# Mutating a nanobody against a bacterial YCII-related domain-containing protein

Target sequence: MEKKQFFLKLNPPRPTFMMDMTETEREIMQKHVVYWTALLNDGIAIVFGPVMAPGGGYGAGVVSVNDEEHLKQLIADDPATGLNKYEYYPMRAIFKAP

Starting nanobody: QVQLQESGGGLVQAGGSLRLSCAASGRTFILQAMGWFRQAPGKEREFVATISLLDGSTYYTDSVKGRFTISRDNAKNTVYLQMNSLKPDDTAVYYCAASIFWGGPMKKEKEYNYWGQGTQVTVSS

Predicted complex (target, then binder):
Amino acid sequence: MEKKQFFLKLNPPRPTFMMDMTETEREIMQKHVVYWTALLNDGIAIVFGPVMAPGGGYGAGVVSVNDEEHLKQLIADDPATGLNKYEYYPMRAIFKAP
Amino acid sequence: QVQLQESGGGLVQAGGSLRLSCAASGRTFILQAMGWFRQAPGKEREFVATISLLDGSTYYTDSVKGRFTISRDNAKNTVYLQMNSLKPDDTAVYYCAASIFWGGPMKKEKEYNYWGQGTQVTVSS
């Protein structure tokens, strides 16, 4: 019953990725955004989006899932998996009060 | 979810200038890119310019480079197309477009999720 939170970082294939994507890469990343938007609407994702960092942007998200196996399935189902590389870490999230 | 409304079109003499505006409303926080396309009579709609809402990067089609400037009001969900040195060949309906994703260069119609109704620009000789 208790949900677990994870921070996810989605690493691009190169530092310039957000500036020089191919058409195929843009198609994949568009589907990736649709996928995460559905996770957000379903309450699985708490927040997600691109991070504009020195040296190159990357994707970030926080999810509330049943366990690590649920998390691994979410990663496997992401259209971006294979193009971008996930890393993830357990997180003790503090939520804003309702 | 997102609505786009263009304004600023009209009739102008060759060599003149116009500034188009596109106001986004609705769930605008999901948008990462906005741009302009145009369609002349009897032609396919073509890319004009795009701007990243993430870092402000811009791309232009070659025929407008140096003459047109796309920009965004950081405080508003509005983008602009400043069109200088207008030519009769610039005559078209100009459409604002927006995407939930930015990955440059975004020059294809299929990469944009939301579209305005268009505004007419007519450049007389």

The site on the target is mostly helical, mixing charged and polar residues (E23, R26, E27, Q30) with hydrophobic ones (M29, V33). Beside it lie a methionine-rich loop (F17 to M21) and a patch formed by P50 and M52. The starting nanobody meets the helix and loop mainly through CDR3, and the patch through CDR1 and CDR2.

All structures and binding effects here are computed rather than measured, and may be mistaken. Numbering is sequential along each chain, not by an antibody scheme. Mutations are always in the nanobody, and each round is compared with the running best, initially the starting design.

## Round 1

A33->I/K107->R is predicted to impair binding severely. Neither A33 in CDR1 nor K107 in CDR3 keeps a steady hold on the target, yet the variant cannot be placed reliably. The contacts do not explain this, though the bulkier isoleucine may disturb loop packing.

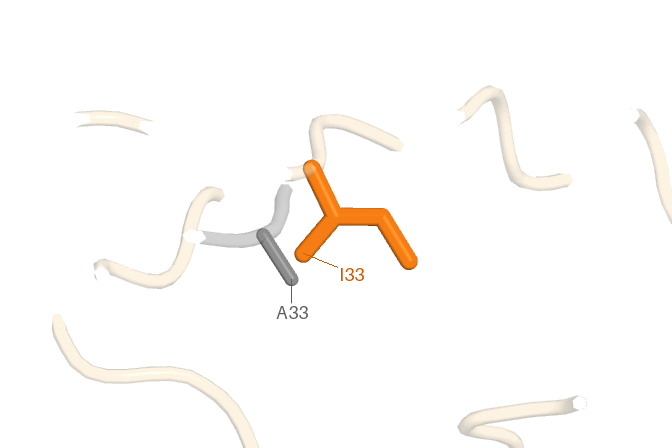
A33->I, with no target residue close enough to draw; close-ups show old side chains in gray, new ones in orange and target residues in blue. The close-ups each come from a single predicted structure, whose polar contacts are dashed; the description keeps to bonds found in a majority of the models.

## Round 2

I100->W/P105->Y is predicted to be strongly deleterious. In CDR3, I100 rests against target V33, and the backbone of P105 hydrogen-bonds to target R26. The variant has no well-defined binding mode. Two large aromatics may crowd the interface, and losing proline could loosen the loop.

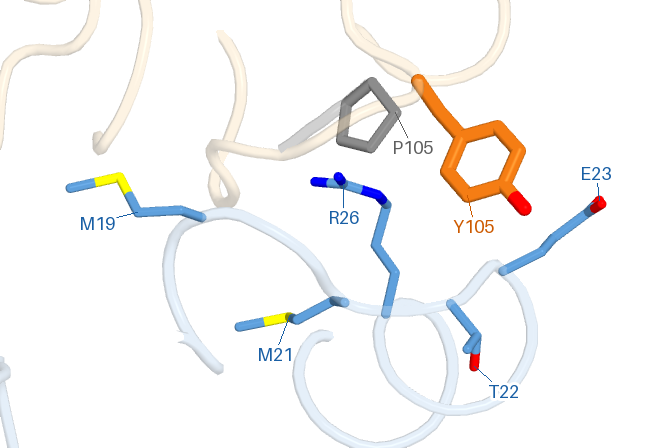
P105->Y beside target M19, M21, T22, E23 and R26.

## Round 3

With S99->L/N113->E in CDR3, predicted binding falls sharply and the modelled complex becomes uncertain. S99 only grazes target Q30, and N113 has no lasting contact. Leucine removes a hydroxyl next to that glutamine, while glutamate adds negative charge facing an already acidic helix; either could be responsible.

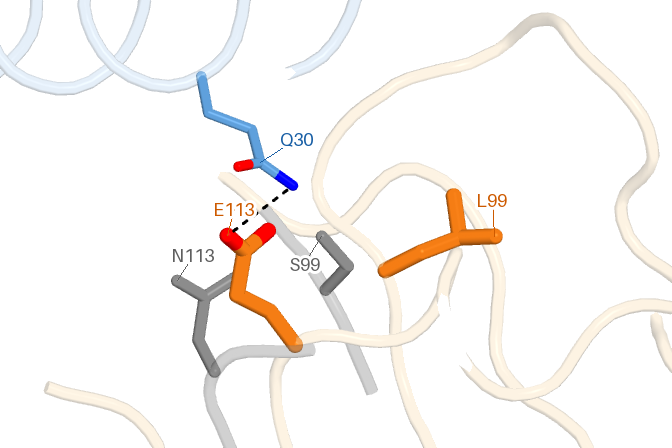
S99->L and N113->E near target Q30.

## Round 4

F101->D/E111->Q is predicted to impair binding greatly. F101 in CDR3 nestles among target M21, R26, M29, Q30 and V33, while E111 forms a salt bridge with target R26. Aspartate puts a charge in a largely nonpolar hollow, and glutamine cannot form the salt bridge. Both plausibly contribute to the loss of a dependable bound structure.

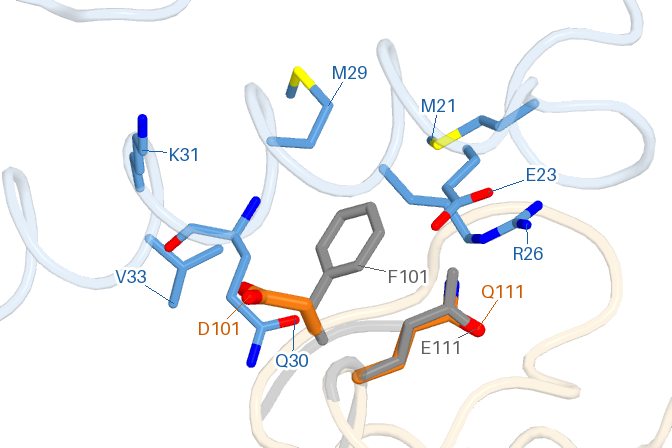
F101->D and E111->Q, laid onto the earlier design's pose, with target M21, E23, R26, M29, Q30 and V33.

## Round 5

G103->A/K110->L is also predicted to be highly deleterious, leaving the nanobody's position unresolved. In CDR3, G103 brushes target M18, M21 and R26, and K110 forms salt bridges with target E23 and E27. Leucine forfeits that charge pairing, and alanine may restrict a backbone that needs glycine's freedom.

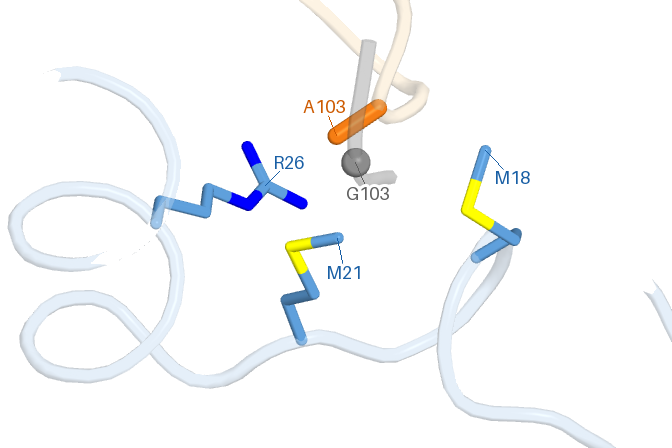
G103->A beside target M18, M21 and R26.

## Round 6

For Q32->K/K110->P, the prediction is a large impairment of binding, with no trustworthy complex. Q32 in CDR1 lies against target P50, an uncharged partner with little to offer lysine. Proline at 110 constrains the backbone and, like leucine, cannot pair with target E23 and E27. The lost charge is a plausible common cause, though neither round isolates it.

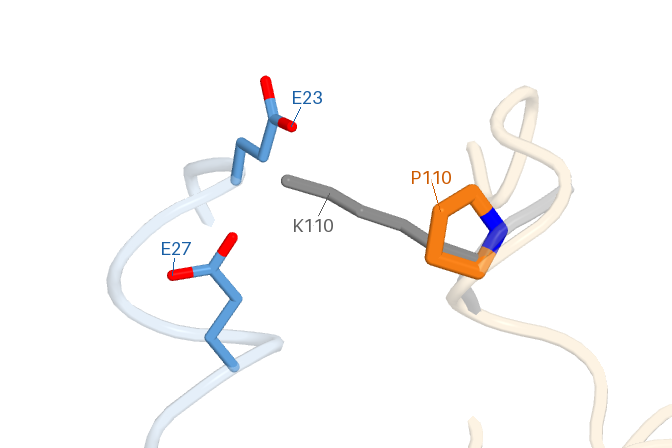
K110->P, laid onto the earlier design's pose, with target E23 and E27.

## Round 7

L54->I/W102->M is predicted to be very deleterious. L54 in CDR2 covers target P50 and M52, whereas W102 in CDR3 only skims target M18 and M21. Both replacements remain hydrophobic, yet no convincing binding mode emerges. Side-chain shape may matter, or the tryptophan may support its own loop.

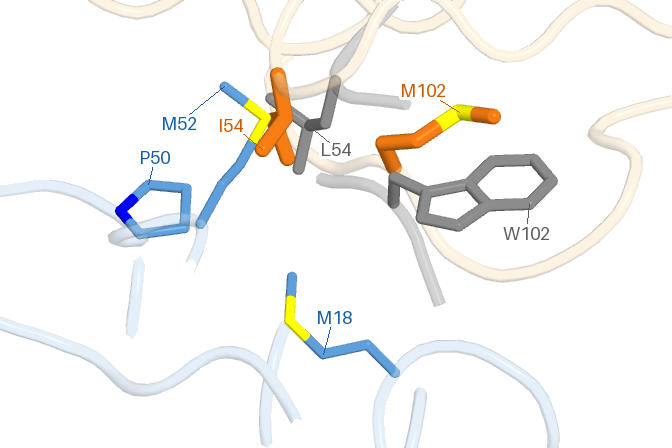
L54->I and W102->M with target M18, P50 and M52.

## Round 8

Binding is predicted to be much impaired by W102->M/K108->Y, and the complex is again poorly defined. K108 in CDR3 has only marginal contact with target E23, but tyrosine removes a positive charge near that acid. The recurrence of W102->M casts suspicion on it without proving it responsible.

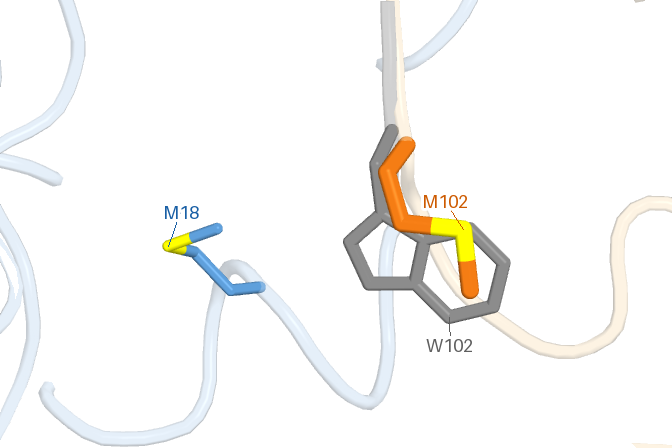
W102->M beside target M18.

## Round 9

I100->L/F101->H is predicted to be strongly deleterious, with no reliable placement on the target. Leucine changes the branching of the side chain against target V33. Histidine keeps a ring at 101 but is more polar than phenylalanine, which probably suits the hollow by target M21 and M29 poorly.

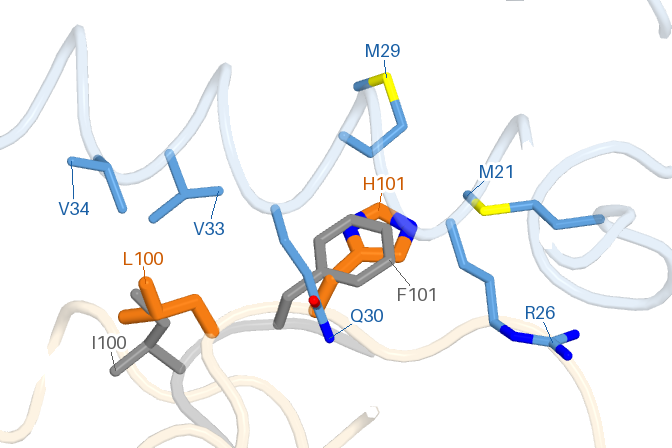
I100->L and F101->H among target M21, R26, M29, Q30, V33 and V34.

## Round 10

D55->N/G104->R is predicted to impair binding heavily. D55 in CDR2 touches target M52, and G104 in CDR3 makes backbone-to-backbone hydrogen bonds with target M18, D20 and M21. The variant's binding mode is uncertain. Arginine may distort this close backbone approach, although the lost charge at 55 could also matter.

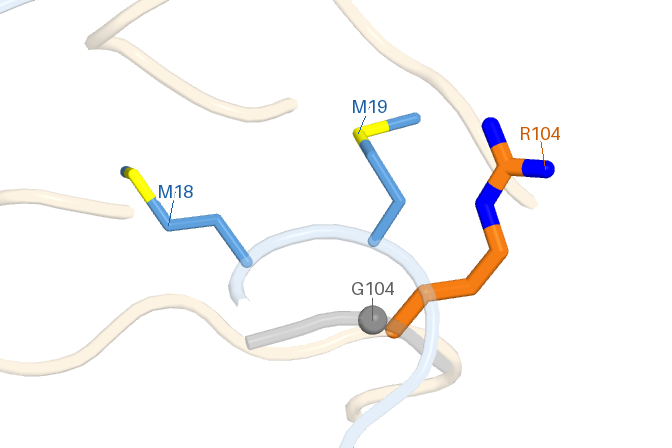
G104->R beside target M18 and M19.

## Round 11

F101->L/E109->P is predicted to improve binding, and this variant becomes the running best. L101 keeps phenylalanine's contacts with target M21, R26, M29 and Q30, giving up V33. Read alongside aspartate and histidine, this suggests that the hollow favors a nonpolar side chain but needs no ring.

Position 109 in CDR3 has no steady target contact before or after, though proline may stiffen the loop. The gain cannot be assigned to either mutation alone, and both are carried forward.

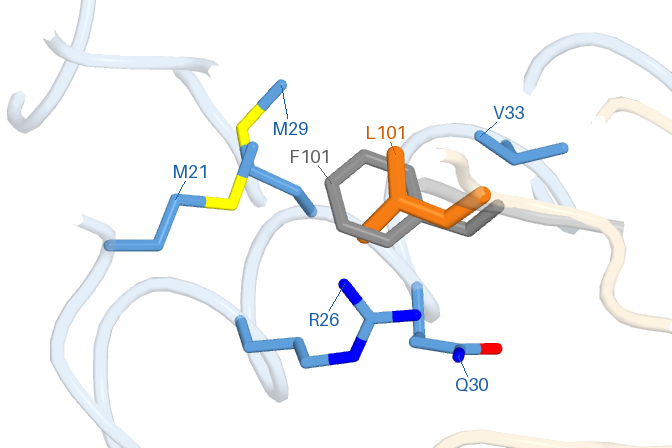
F101->L among target M21, R26, M29, Q30 and V33.

## Round 12

Against the new running best, D55->G/M106->L is predicted to be severely deleterious. Glycine removes the side chain that touches target M52 and may make CDR2 more flexible. M106 in CDR3 makes only glancing contact with target R26, and leucine keeps it nonpolar. The modelled complex is too uncertain to show new contacts.

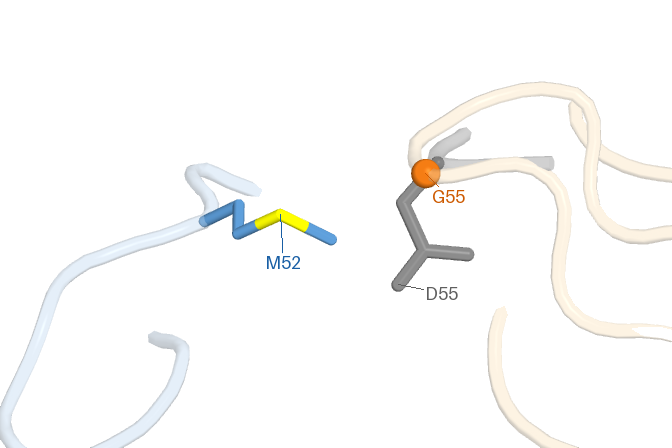
D55->G beside target M52.

## Round 13

D55->G/W102->F is predicted to impair binding drastically, again without a credible bound structure. The side chain facing target M52 is deleted, and the ring near target M18 and M21 shrinks. Every replacement of D55 so far accompanies a large loss, but always alongside another mutation.

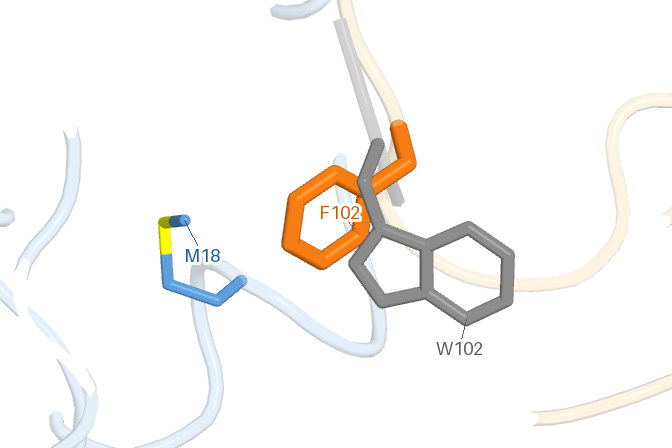
W102->F beside target M18.

## Round 14

The pair W102->F/M106->L is predicted to be highly deleterious and leaves the binding mode undetermined. Both original residues touch the target only lightly, so direct contacts explain little. Neither methionine nor phenylalanine has substituted successfully for W102, which hints that its large ring helps shape CDR3.

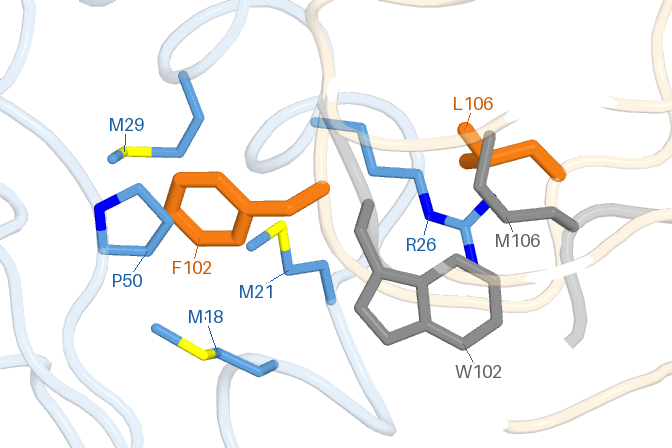
W102->F and M106->L with target M18, M21, R26, M29 and P50.

## Round 15

G104->Y/N113->H is predicted to impair binding substantially. In the running best, the G104 backbone hydrogen-bonds to target M18, and N113 hydrogen-bonds to target Q30. Y104 keeps the bond to M18, leans on target M19 and adds a backbone hydrogen bond to target R26. H113 still touches Q30 but loses its hydrogen bond.

The added contacts thus bring no net benefit. The lost bond may be costly, or a large side chain at 104 may strain the loop, as suspected for arginine.

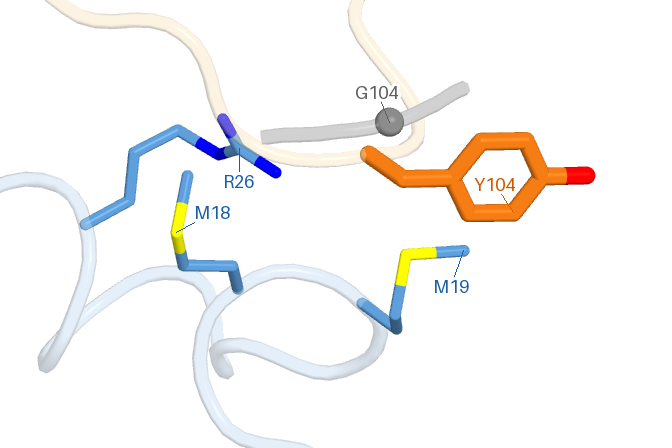
G104->Y with target M18, M19 and R26.

## Round 16

F29->S/M106->L is predicted to be beneficial, and both mutations join the running best. L106 now sits against target R26, which methionine only grazed, plausibly using the nonpolar stem of the arginine. Position 29 in CDR1 has no steady target contact as either residue, but its neighbor I30 gains contact with target V33 and T37, perhaps because serine lets the loop shift.

Elsewhere, nanobody D55 gains contact with target M19, while L54 leaves target P50 and E111 loses its packing against target R26 but keeps the salt bridge. Neither mutation is isolated. Still, M106->L is tolerated here, which points toward D55->G and W102->F as the liabilities in rounds 12 and 14.

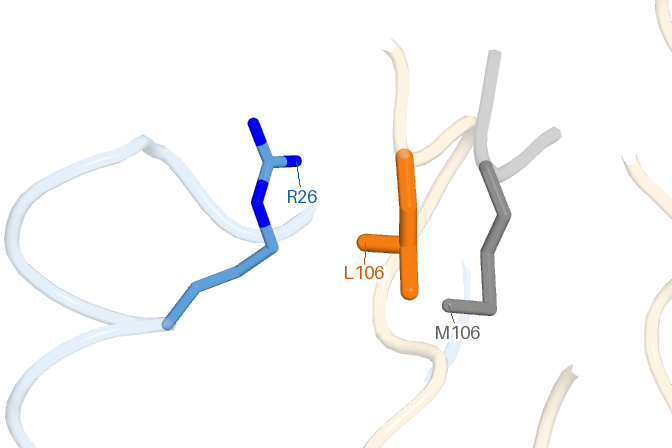
M106->L beside target R26.

## The resulting design

The round 16 variant is the best overall. It carries F29->S/F101->L/M106->L/E109->P and is predicted to bind far better than the start, with a confidently modelled interface.

Final nanobody: QVQLQESGGGLVQAGGSLRLSCAASGRTSILQAMGWFRQAPGKEREFVATISLLDGSTYYTDSVKGRFTISRDNAKNTVYLQMNSLKPDDTAVYYCAASILWGGPLKKPKEYNYWGQGTQVTVSS

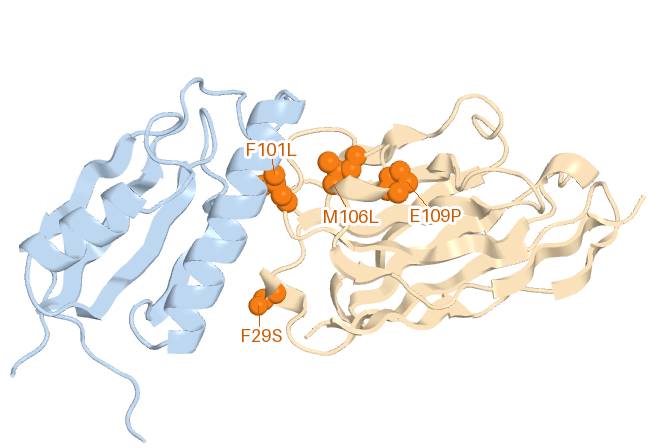
The final complex, with the target in pale blue, the nanobody in pale orange and side chains that differ from the start as orange spheres.

## What the target wants from a binder

The predictions favor a hydrophobic CDR3 center: L101 among target M21, R26, M29 and Q30, I100 against target Q30 and V33, and L106 along target R26. Around it they favor complementary charges, with K108 pairing with target E23, K110 with target E23 and E27, and E111 with target R26. The small polar residues S99 and N113 hydrogen-bond to target Q30, as does the E111 backbone.

Glycines at 103 and 104 appear to suit the methionine-rich loop, where G103 makes the final design's backbone hydrogen bonds to target M18 and M21. At the edges, CDR1 supplies I30 against target V33 and T37 and R27 for a hydrogen bond to target N41. CDR2 places L54 on target M52 and D55 on target M19.

The predictions disfavor polar or charged residues at 101, loss of the charges at 110 and 111, larger residues at 103 and 104, and replacement of W102 or D55. Because every mutation was tried in a pair, each of these preferences remains an inference.